# Designing an antibody Fv against 4a-hydroxytetrahydrobiopterin dehydratase

Our target is 4a-hydroxytetrahydrobiopterin dehydratase from Pseudomonadota: MTYDDKKIAARLKADLPNWTHAHGYLRRTYKTKNWKATMMLVNAIGYLAETAWHHPDLLVSFSSVELRLMSHDAGGITDKDFELAAKIEALVGWKDGNRILGE

We start from this Fv, with each chain numbered sequentially: VH: EVQLVQSGAEVKKPGESLKISCKGSGYTFSKYLIGWVRQMPGKGLEWMGIILIIFNLTRYSPSFQGQVTISADKSITTAYLQWSSLKASDTAMYYCARQDFHSPSSAVDLWGQGTLVTVSS VL: DIVMTQTPLSSPVTLGQPASISCRSSQSLFRSSDKYLLSWLQQRPGQPPRLLIYEASTRYSGVPDRFSGSGAGTDFTLKISRVEAEDVGVYYCMQTKRFPLTFGGGTKVEIK

The predicted pose of the binder on its target:
């Protein structure tokens, strides 16, 4: 079951304010200190994705990871996309406290 | 037989170090998060921080950042909570608990028996 | 941090009578498909917490059916249909949506 654009916007505002919806994807960019932190973040995202059996696209640069999520089998954004996004956001320490994987 | 077993009660003086343990058994230890929870005498529960076992990654609640160290040894399925210099205000019951981060529920479904830490002159 | 507010602080109850505990979160605990990342814990005197309810309304394995959870969004309720002597203790709501996990202040259920 896919979300329409209005529901996506509402859900992002409420639950994932640092994520955006554009060009059919939920999108997030994490900044990192260095390549080591970048690759640790990639590994953590990869692990969460594999355990959920739901895989994002990743663009990996020296000090950033861009990711985008959608459900190809559904042709849009589903609960799977929001659930994985929330788990990634919950575990990545890109804000105050643990900045091991994020900024 | 799925359980978390914590190390025994501790009586310490201010300034001493301490490392308490939480051993998981009867399940795949590396599959879960281990969190540590403080309960001060007569008070409620406070989440201190977590360790994601498979990556050995820690995250601390803001009020506990820099105050304690969380670690784990996967080879003996044990997580640790450690102080370099105890204060009298560290007197509390400390619980470990596991969280199933694989499940959509994210339930905290297993708790250790607790370790009472008493810090007094 | 998501703030969890529990009421009442104390709930003295006559044996066999119902008890009701409220929990309010500062943010919606919605996950998906009418599921909410809200748990209820019981801590009997001298014992560790134990899980009673997860996802707002799902009883954990081995929990008697006199315990039920309900609610949505930011407002949740734990009910004990007929309080027994073994139900004495402190009950906590806990959210598992966002780190750090946070607890309500607790509700002491006692027989009187």
């Amino acid at each position: 079951m896919t979300y329409d654009d209005k529901k996506i916007a509402a859900r992002l505002k409420a639950d994932l304010p640092n994520w955006t919806h554009a060009h059919g994807y939920l999108r997030r960019t994490y900044k990192t200190k260095n390549w080591k932190a970048t690759m640790m973040l990639v590994n953590a995202i990869g692990y969460l994705a594999e355990t959920a059996w739901h895989h994002p696209d990743l663009l990996v640069s020296f000090s950033s990871v861009e990711l985008r999520l959608m459900s190809h089998d559904a042709g849009g954004i589903t609960d799977k996309d929001f659930e994985l996004a929330a788990k990634i956001e919950a575990l990545v320490g890109w804000k105050d406290g643990n900045r091991i994987l994020g900024e | 037989e799925v359980q978390l077993v914590q190390s025994g009660a501790e009586v310490k003086k201010p300034g001493e170090s301490l490392k308490i343990s939480c051993k998981g058994s009867g399940y795949t230890f590396s599959k879960y998060l281990i969190g540590w929870v403080r309960q001060m005498p007569g008070k409620g529960l406070e989440w201190m921080g977590i360790i994601l076992i498979i990556f050995n990654l820690t995250r601390y609640s803001p009020s506990f950042q820099g105050q304690v160290t969380i670690s784990a040894d996967k080879s003996i399925t044990t997580a640790y909570l450690q102080w370099s210099s105890l204060k009298a205000s560290d007197t509390a019951m400390y619980y470990c608990a596991r969280q199933d981060f694989h499940s959509p529920s994210s339930a905290v479904d297993l708790w250790g028996q607790g370790t009472l830490v008493t810090v007094s002159s | 941090d998501i703030v969890m507010t529990q009421t009442p602080l104390s709930s003295p109850v006559t044996l066999g009578q119902p008890a009701s505990i409220s929990c309010r979160s500062s943010q919606s605990l919605f996950r998906s498909s009418d599921k909410y990342l809200l748990s209820w814990l019981q801590q009997r005197p001298g014992q560790p917490p134990r899980l009673l309810i997860y996802e707002a309304s799902t009883r954990y394995s081995g929990v008697p059916d006199r315990f039920s959870g309900s609610g949505a969004g930011t407002d949740f309720t734990l009910k004990i249909s007929r309080v027994e002597a073994e139900d004495v203790g402190v009950y906590y709501c806990m959210q598992t949506k966002r780190f750090p996990l946070t607890f309500g202040g607790g509700t002491k259920v006692e027989i009187k």

Every structure and binding outcome here is predicted by computation, and none is measured.

Step 1. I'd call heavy-chain S30T with S106N a predicted winner for binding. In CDR-H1, Ser30 has no steady partner, while Thr30 just brushes the target's Tyr47. In CDR-H3, Asn106 hydrogen-bonds to target Lys87, as the serine does. These small differences don't tell us which change helps, and both go into the current lead.

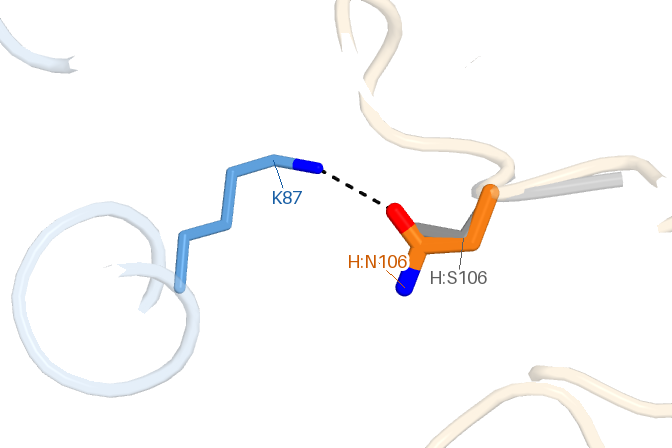
Heavy-chain S106N beside target Lys87, with the old side chain gray, the new one orange and the target blue. Only one of the repeated predictions is pictured each time, with dashes for its possible hydrogen bonds; a bond that most other predictions lack is treated as absent in the text.

Step 2. Judged against the current lead, light-chain F99Y has a predicted hold that is neither firmer nor looser. Either ring at this CDR-L3 position rests against target Ala90 and Trp94, although a backbone hydrogen bond to Trp94 drops out with tyrosine. The added hydroxyl seems to offer nothing, and Phe99 stays.

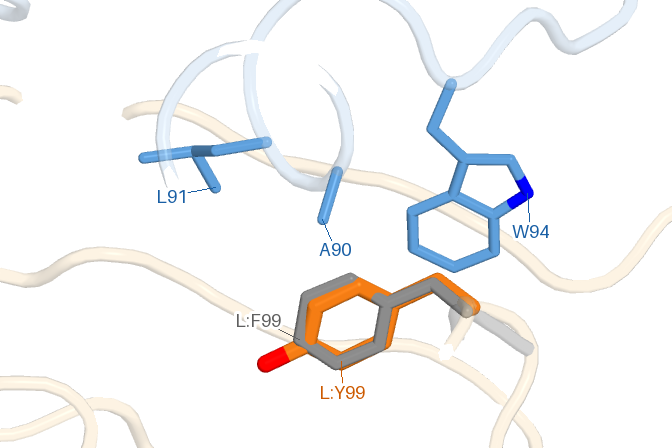
Light-chain F99Y with target Ala90, Leu91 and Trp94.

Step 3. Heavy-chain L52F with L57I gets flagged for a possible gain in predicted affinity. In CDR-H2, Phe52 takes over leucine's contact with target Leu91, while Ile57 keeps target Leu101 and gives up Leu91. Nearby, heavy-chain Phe55 trades target Asn43 for Leu91, and heavy-chain Phe101 picks up target Ala90. I infer a better fit between nonpolar surfaces, though I can't divide the credit. We carry both changes forward.

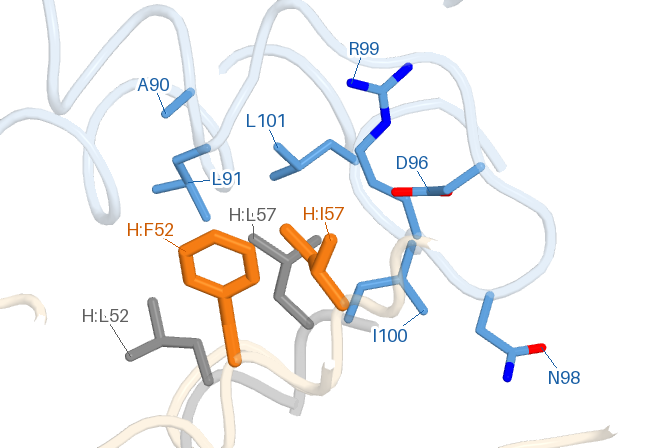
Heavy-chain L52F and L57I with target residues including Ala90, Leu91 and Leu101.

Step 4. With heavy-chain R59F, we expect binding to decrease relative to the current lead. Arg59, in CDR-H2, lies against target Trp94 and hydrogen-bonds to the backbone of target Leu91. Phenylalanine touches both residues, but its side chain has no donor, so the missing hydrogen bond is the likely cost. We keep arginine.

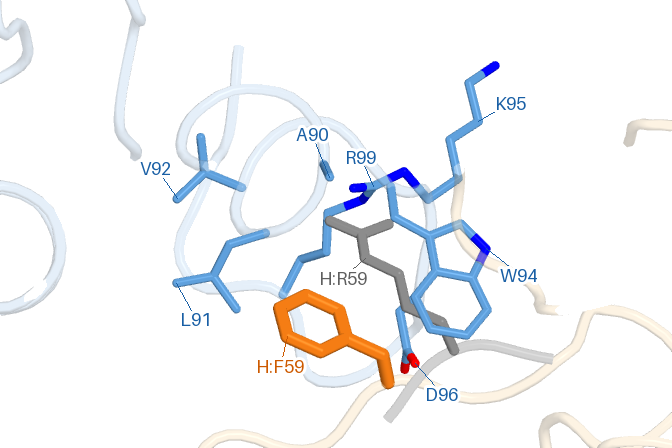
Heavy-chain R59F with target Leu91, Trp94 and their neighbors.

Step 5. Heavy-chain T58P with light-chain S33P: a far worse binder, by prediction. In the current lead, heavy-chain Thr58 in CDR-H2 hydrogen-bonds to target Asn98, and light-chain Ser33 in CDR-L1 bonds to target Asp79 through both backbone and side chain. The variant can't be placed reliably on the target. Proline removes a hydroxyl and a backbone NH and restricts loop shape, so either change could be responsible. Neither is kept.

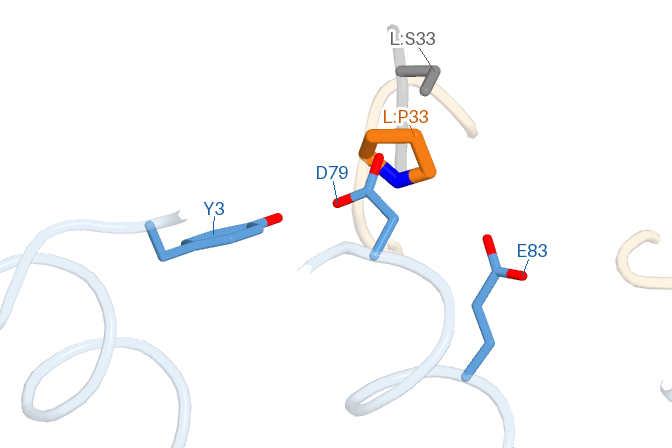
Light-chain S33P, laid onto the earlier design's pose, with target Tyr3, Asp79 and Glu83.

Step 6. For heavy-chain R59L with light-chain S32R, the computed effect on binding is unfavorable. Heavy-chain Leu59 touches target Leu91 and Trp94 but, like phenylalanine, loses the bond to the backbone. In CDR-L1, Arg32 replaces serine's hydrogen bond to target Glu83 with salt bridges to Asp79 and Glu83, while light-chain Ser33 loses a hydrogen bond to Asp79. The new charge pairs apparently don't cover the losses, and we drop both changes.

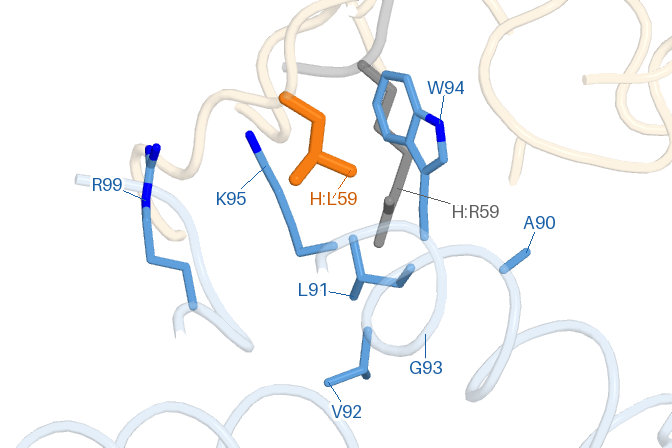
Heavy-chain R59L with target residues including Leu91 and Trp94.

Step 7. I'd call heavy-chain F55S with light-chain K97F a predicted loser, by a wide margin. Heavy-chain Phe55 in CDR-H2 spans target Ala44, Tyr47 and Leu91, whereas serine only grazes Met40 and Ala44. In CDR-L3, Phe97 rests against target Asp15 but can't reproduce lysine's salt bridge. Light-chain Ser33 also loses a hydrogen bond to target Asp79. Lost packing and lost charge pairing may both contribute, and the current lead stands.

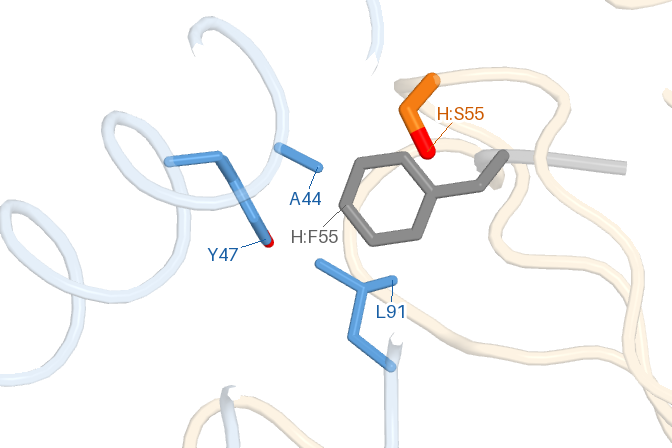
Heavy-chain F55S with target Ala44, Tyr47 and Leu91.

Step 8. Against the current lead, light-chain S33R with K97Y has a looser modelled hold. Arg33 hardly reaches target Asp79, giving up serine's hydrogen bonds despite its complementary charge. Tyr97 touches and hydrogen-bonds to target Asp15, but the salt bridge is gone. I suspect these sites prefer a short polar residue and a positive charge, respectively, though this step doesn't separate them. We keep neither change.

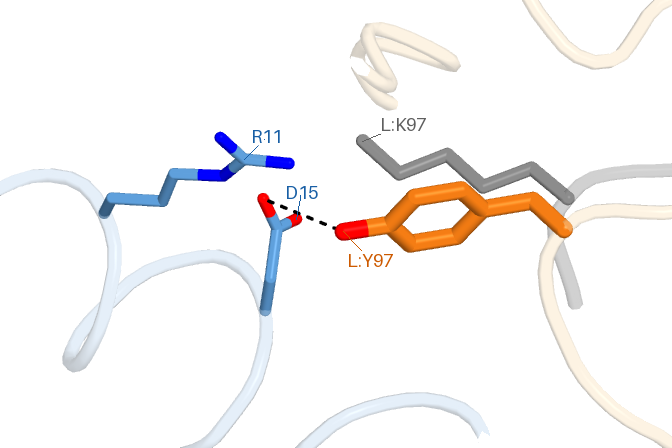
Light-chain K97Y with target Arg11 and Asp15.

Step 9. The flag on heavy-chain F55R with light-chain R98L is a possible loss of predicted affinity. Heavy-chain Arg55 still meets target Tyr47 but lets go of Ala44 and Leu91, nonpolar residues that probably suit a ring better than a charge. In CDR-L3, Arg98 bonds to the backbone of target Ala14 and pairs with Asp15, while leucine finds no lasting partner. Heavy-chain Phe52 and Phe101 gain target Tyr47 and Leu91, respectively, but that seems insufficient, and both changes are dropped.

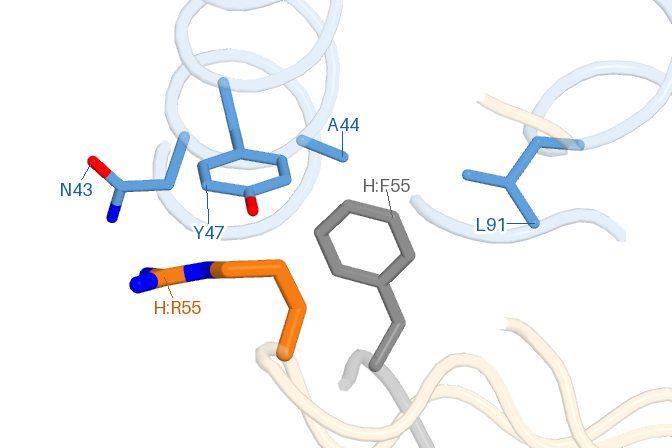
Heavy-chain F55R with target Asn43, Ala44, Tyr47 and Leu91.

Step 10. Once we make heavy-chain F101A, binding is expected to fall. Phe101, in CDR-H3, lies against target Lys87 and Ala90, and its backbone hydrogen-bonds to Lys87. Alanine loses that bond and only skims target Leu48 and Lys87. Heavy-chain Phe52, Phe55 and Pro104 gain contacts without making up the difference. The ring may both fill space and position the loop, and it stays.

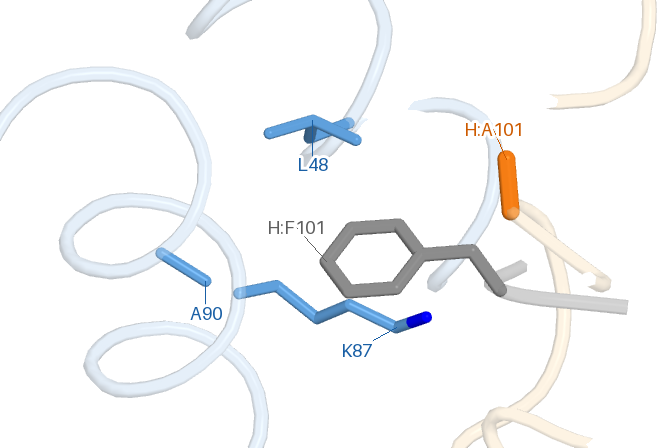
Heavy-chain F101A with target Leu48, Lys87 and Ala90.

Step 11. Heavy-chain I54V with N106S: essentially no change in predicted binding. The smaller Val54 in CDR-H2 still touches target Tyr47, and Ser106 still hydrogen-bonds to target Lys87. Both positions appear to tolerate close substitutes, and the current lead keeps Ile54 and Asn106.

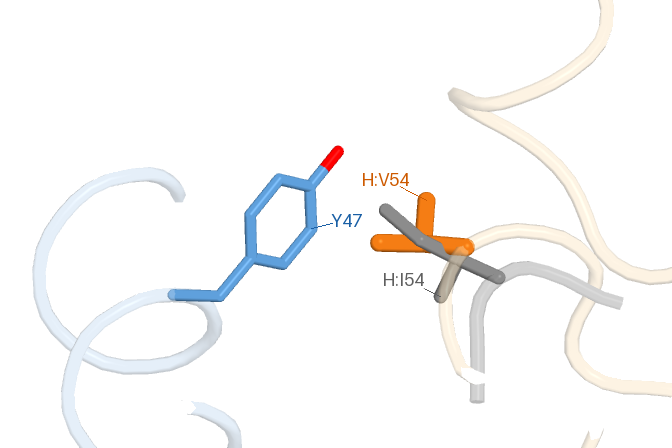
Heavy-chain I54V beside target Tyr47.

Step 12. For heavy-chain F52R with light-chain S32Y, the predicted effect is strongly unfavorable. In the current lead, heavy-chain Phe52 sits against target Leu91, and light-chain Ser32 fits against target Asp79 and Glu83, hydrogen-bonding to the latter. The variant has no trustworthy bound arrangement, so I can only suggest that charge on a nonpolar patch, or bulk at a close polar contact, disrupts the fit. Neither change survives.

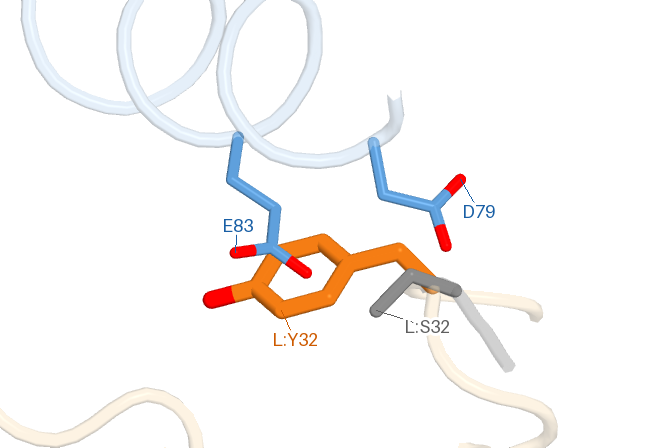
Light-chain S32Y, superimposed on the earlier design's pose, with target Asp79 and Glu83.

Step 13. I'd call light-chain S33Y with F99G a big loser for predicted binding. Ser33 supplies hydrogen bonds to target Asp79, and Phe99 covers target Ala90 and Trp94, but the variant's placement is too uncertain to read new contacts. Tyrosine may crowd the first site, while glycine removes a side chain and may loosen CDR-L3. The current lead stands.

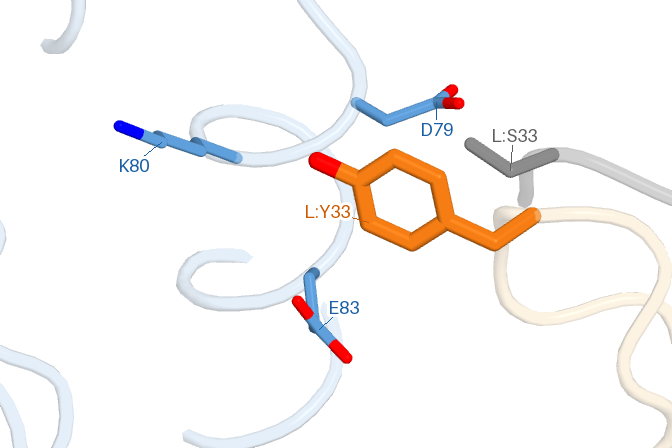
Light-chain S33Y with target Asp79, Lys80 and Glu83.

Step 14. Judged against the current lead, heavy-chain H102F has a firmer predicted hold. His102, in CDR-H3, touches target Tyr47 and Thr51; phenylalanine keeps Tyr47 and exchanges Thr51 for Leu48. Light-chain Arg31 also gains packing against target Glu83. This change comes alone, so it earns the credit, probably because a nonpolar ring suits this face of the helix better than a polar imidazole. Phe102 joins the current lead.

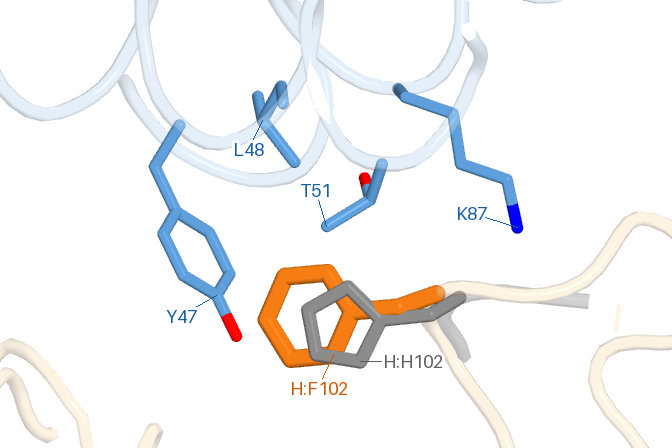
Heavy-chain H102F with target Tyr47, Leu48, Thr51 and Lys87.

Step 15. I'd flag heavy-chain R59K as possibly making no difference to predicted affinity. Lysine preserves the hydrogen bond to the backbone of target Leu91 and the contact with Trp94, adding packing against Leu91 and Asn98. Alongside the phenylalanine and leucine variants, that suggests a long, positively charged donor matters here. Arg59 stays.

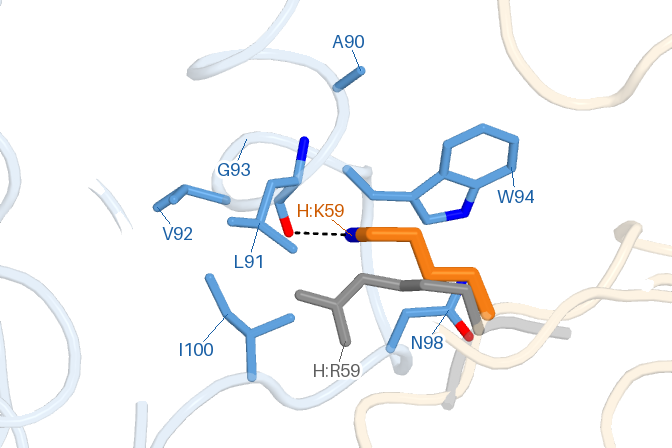
Heavy-chain R59K with target residues including Leu91, Trp94 and Asn98.

Step 16. With light-chain F99M, binding is expected to stay level. Phenylalanine rests on target Ala90 and Trp94, while methionine only brushes Ala90. The contacts don't explain why this costs so little, but the ring appears dispensable. The current lead is unchanged.

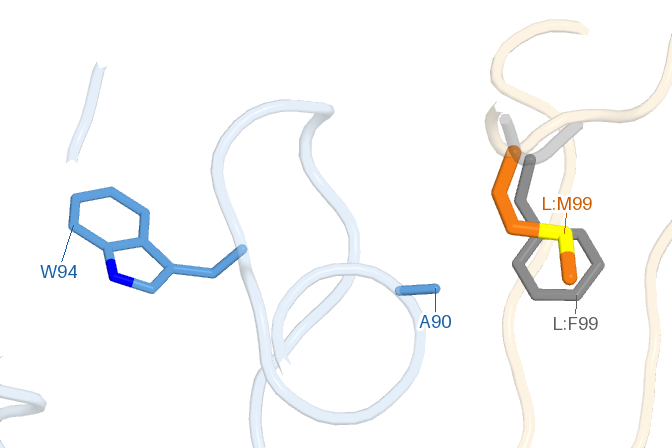
Light-chain F99M with target Ala90 and Trp94.

The best design of the series carries heavy-chain S30T, L52F, L57I, H102F and S106N, with the light chain unchanged. It is predicted to bind far better than the start, with moderate confidence in its modelled interface.

Here is its sequence: VH: EVQLVQSGAEVKKPGESLKISCKGSGYTFTKYLIGWVRQMPGKGLEWMGIIFIIFNITRYSPSFQGQVTISADKSITTAYLQWSSLKASDTAMYYCARQDFFSPSNAVDLWGQGTLVTVSS VL: DIVMTQTPLSSPVTLGQPASISCRSSQSLFRSSDKYLLSWLQQRPGQPPRLLIYEASTRYSGVPDRFSGSGAGTDFTLKISRVEAEDVGVYYCMQTKRFPLTFGGGTKVEIK

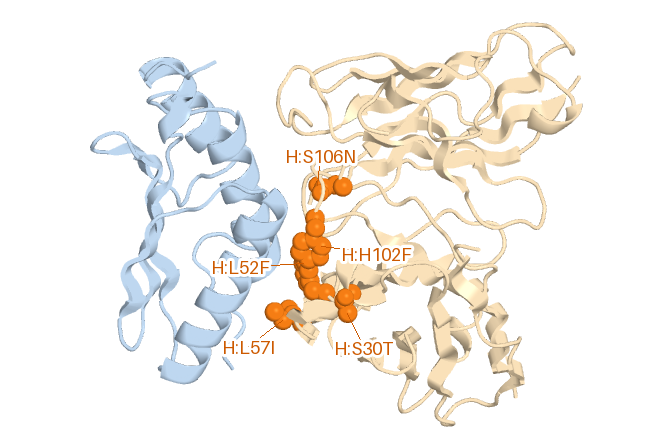
The whole final complex, with the target pale blue, the binder pale orange and side chains that differ from the start as orange spheres.

So what does this target want? The predictions favor nonpolar heavy-chain residues over target Ala44, Tyr47, Leu48, Ala90 and Leu91: phenylalanines at 52, 55, 101 and 102, with the most direct evidence for the last two. Isoleucines at 54 and 57 add contacts with target Tyr47 and Leu101. Heavy-chain 59 does best with arginine or lysine bonding to the target's backbone, while target Lys87 is met by the CDR-H3 backbone and a small polar residue at 106.

On the light chain, the predictions favor keeping Arg31 paired with target Glu83, serines at 32 and 33 near target Asp79 and Glu83, and Lys97 opposite target Asp15. Position 99 accepts phenylalanine, tyrosine or methionine.

They argue against shrinking or charging the heavy-chain aromatic cluster, removing the donor at heavy-chain 59, and putting proline or bulky residues in place of those light-chain serines, although many of these warnings rest on paired changes.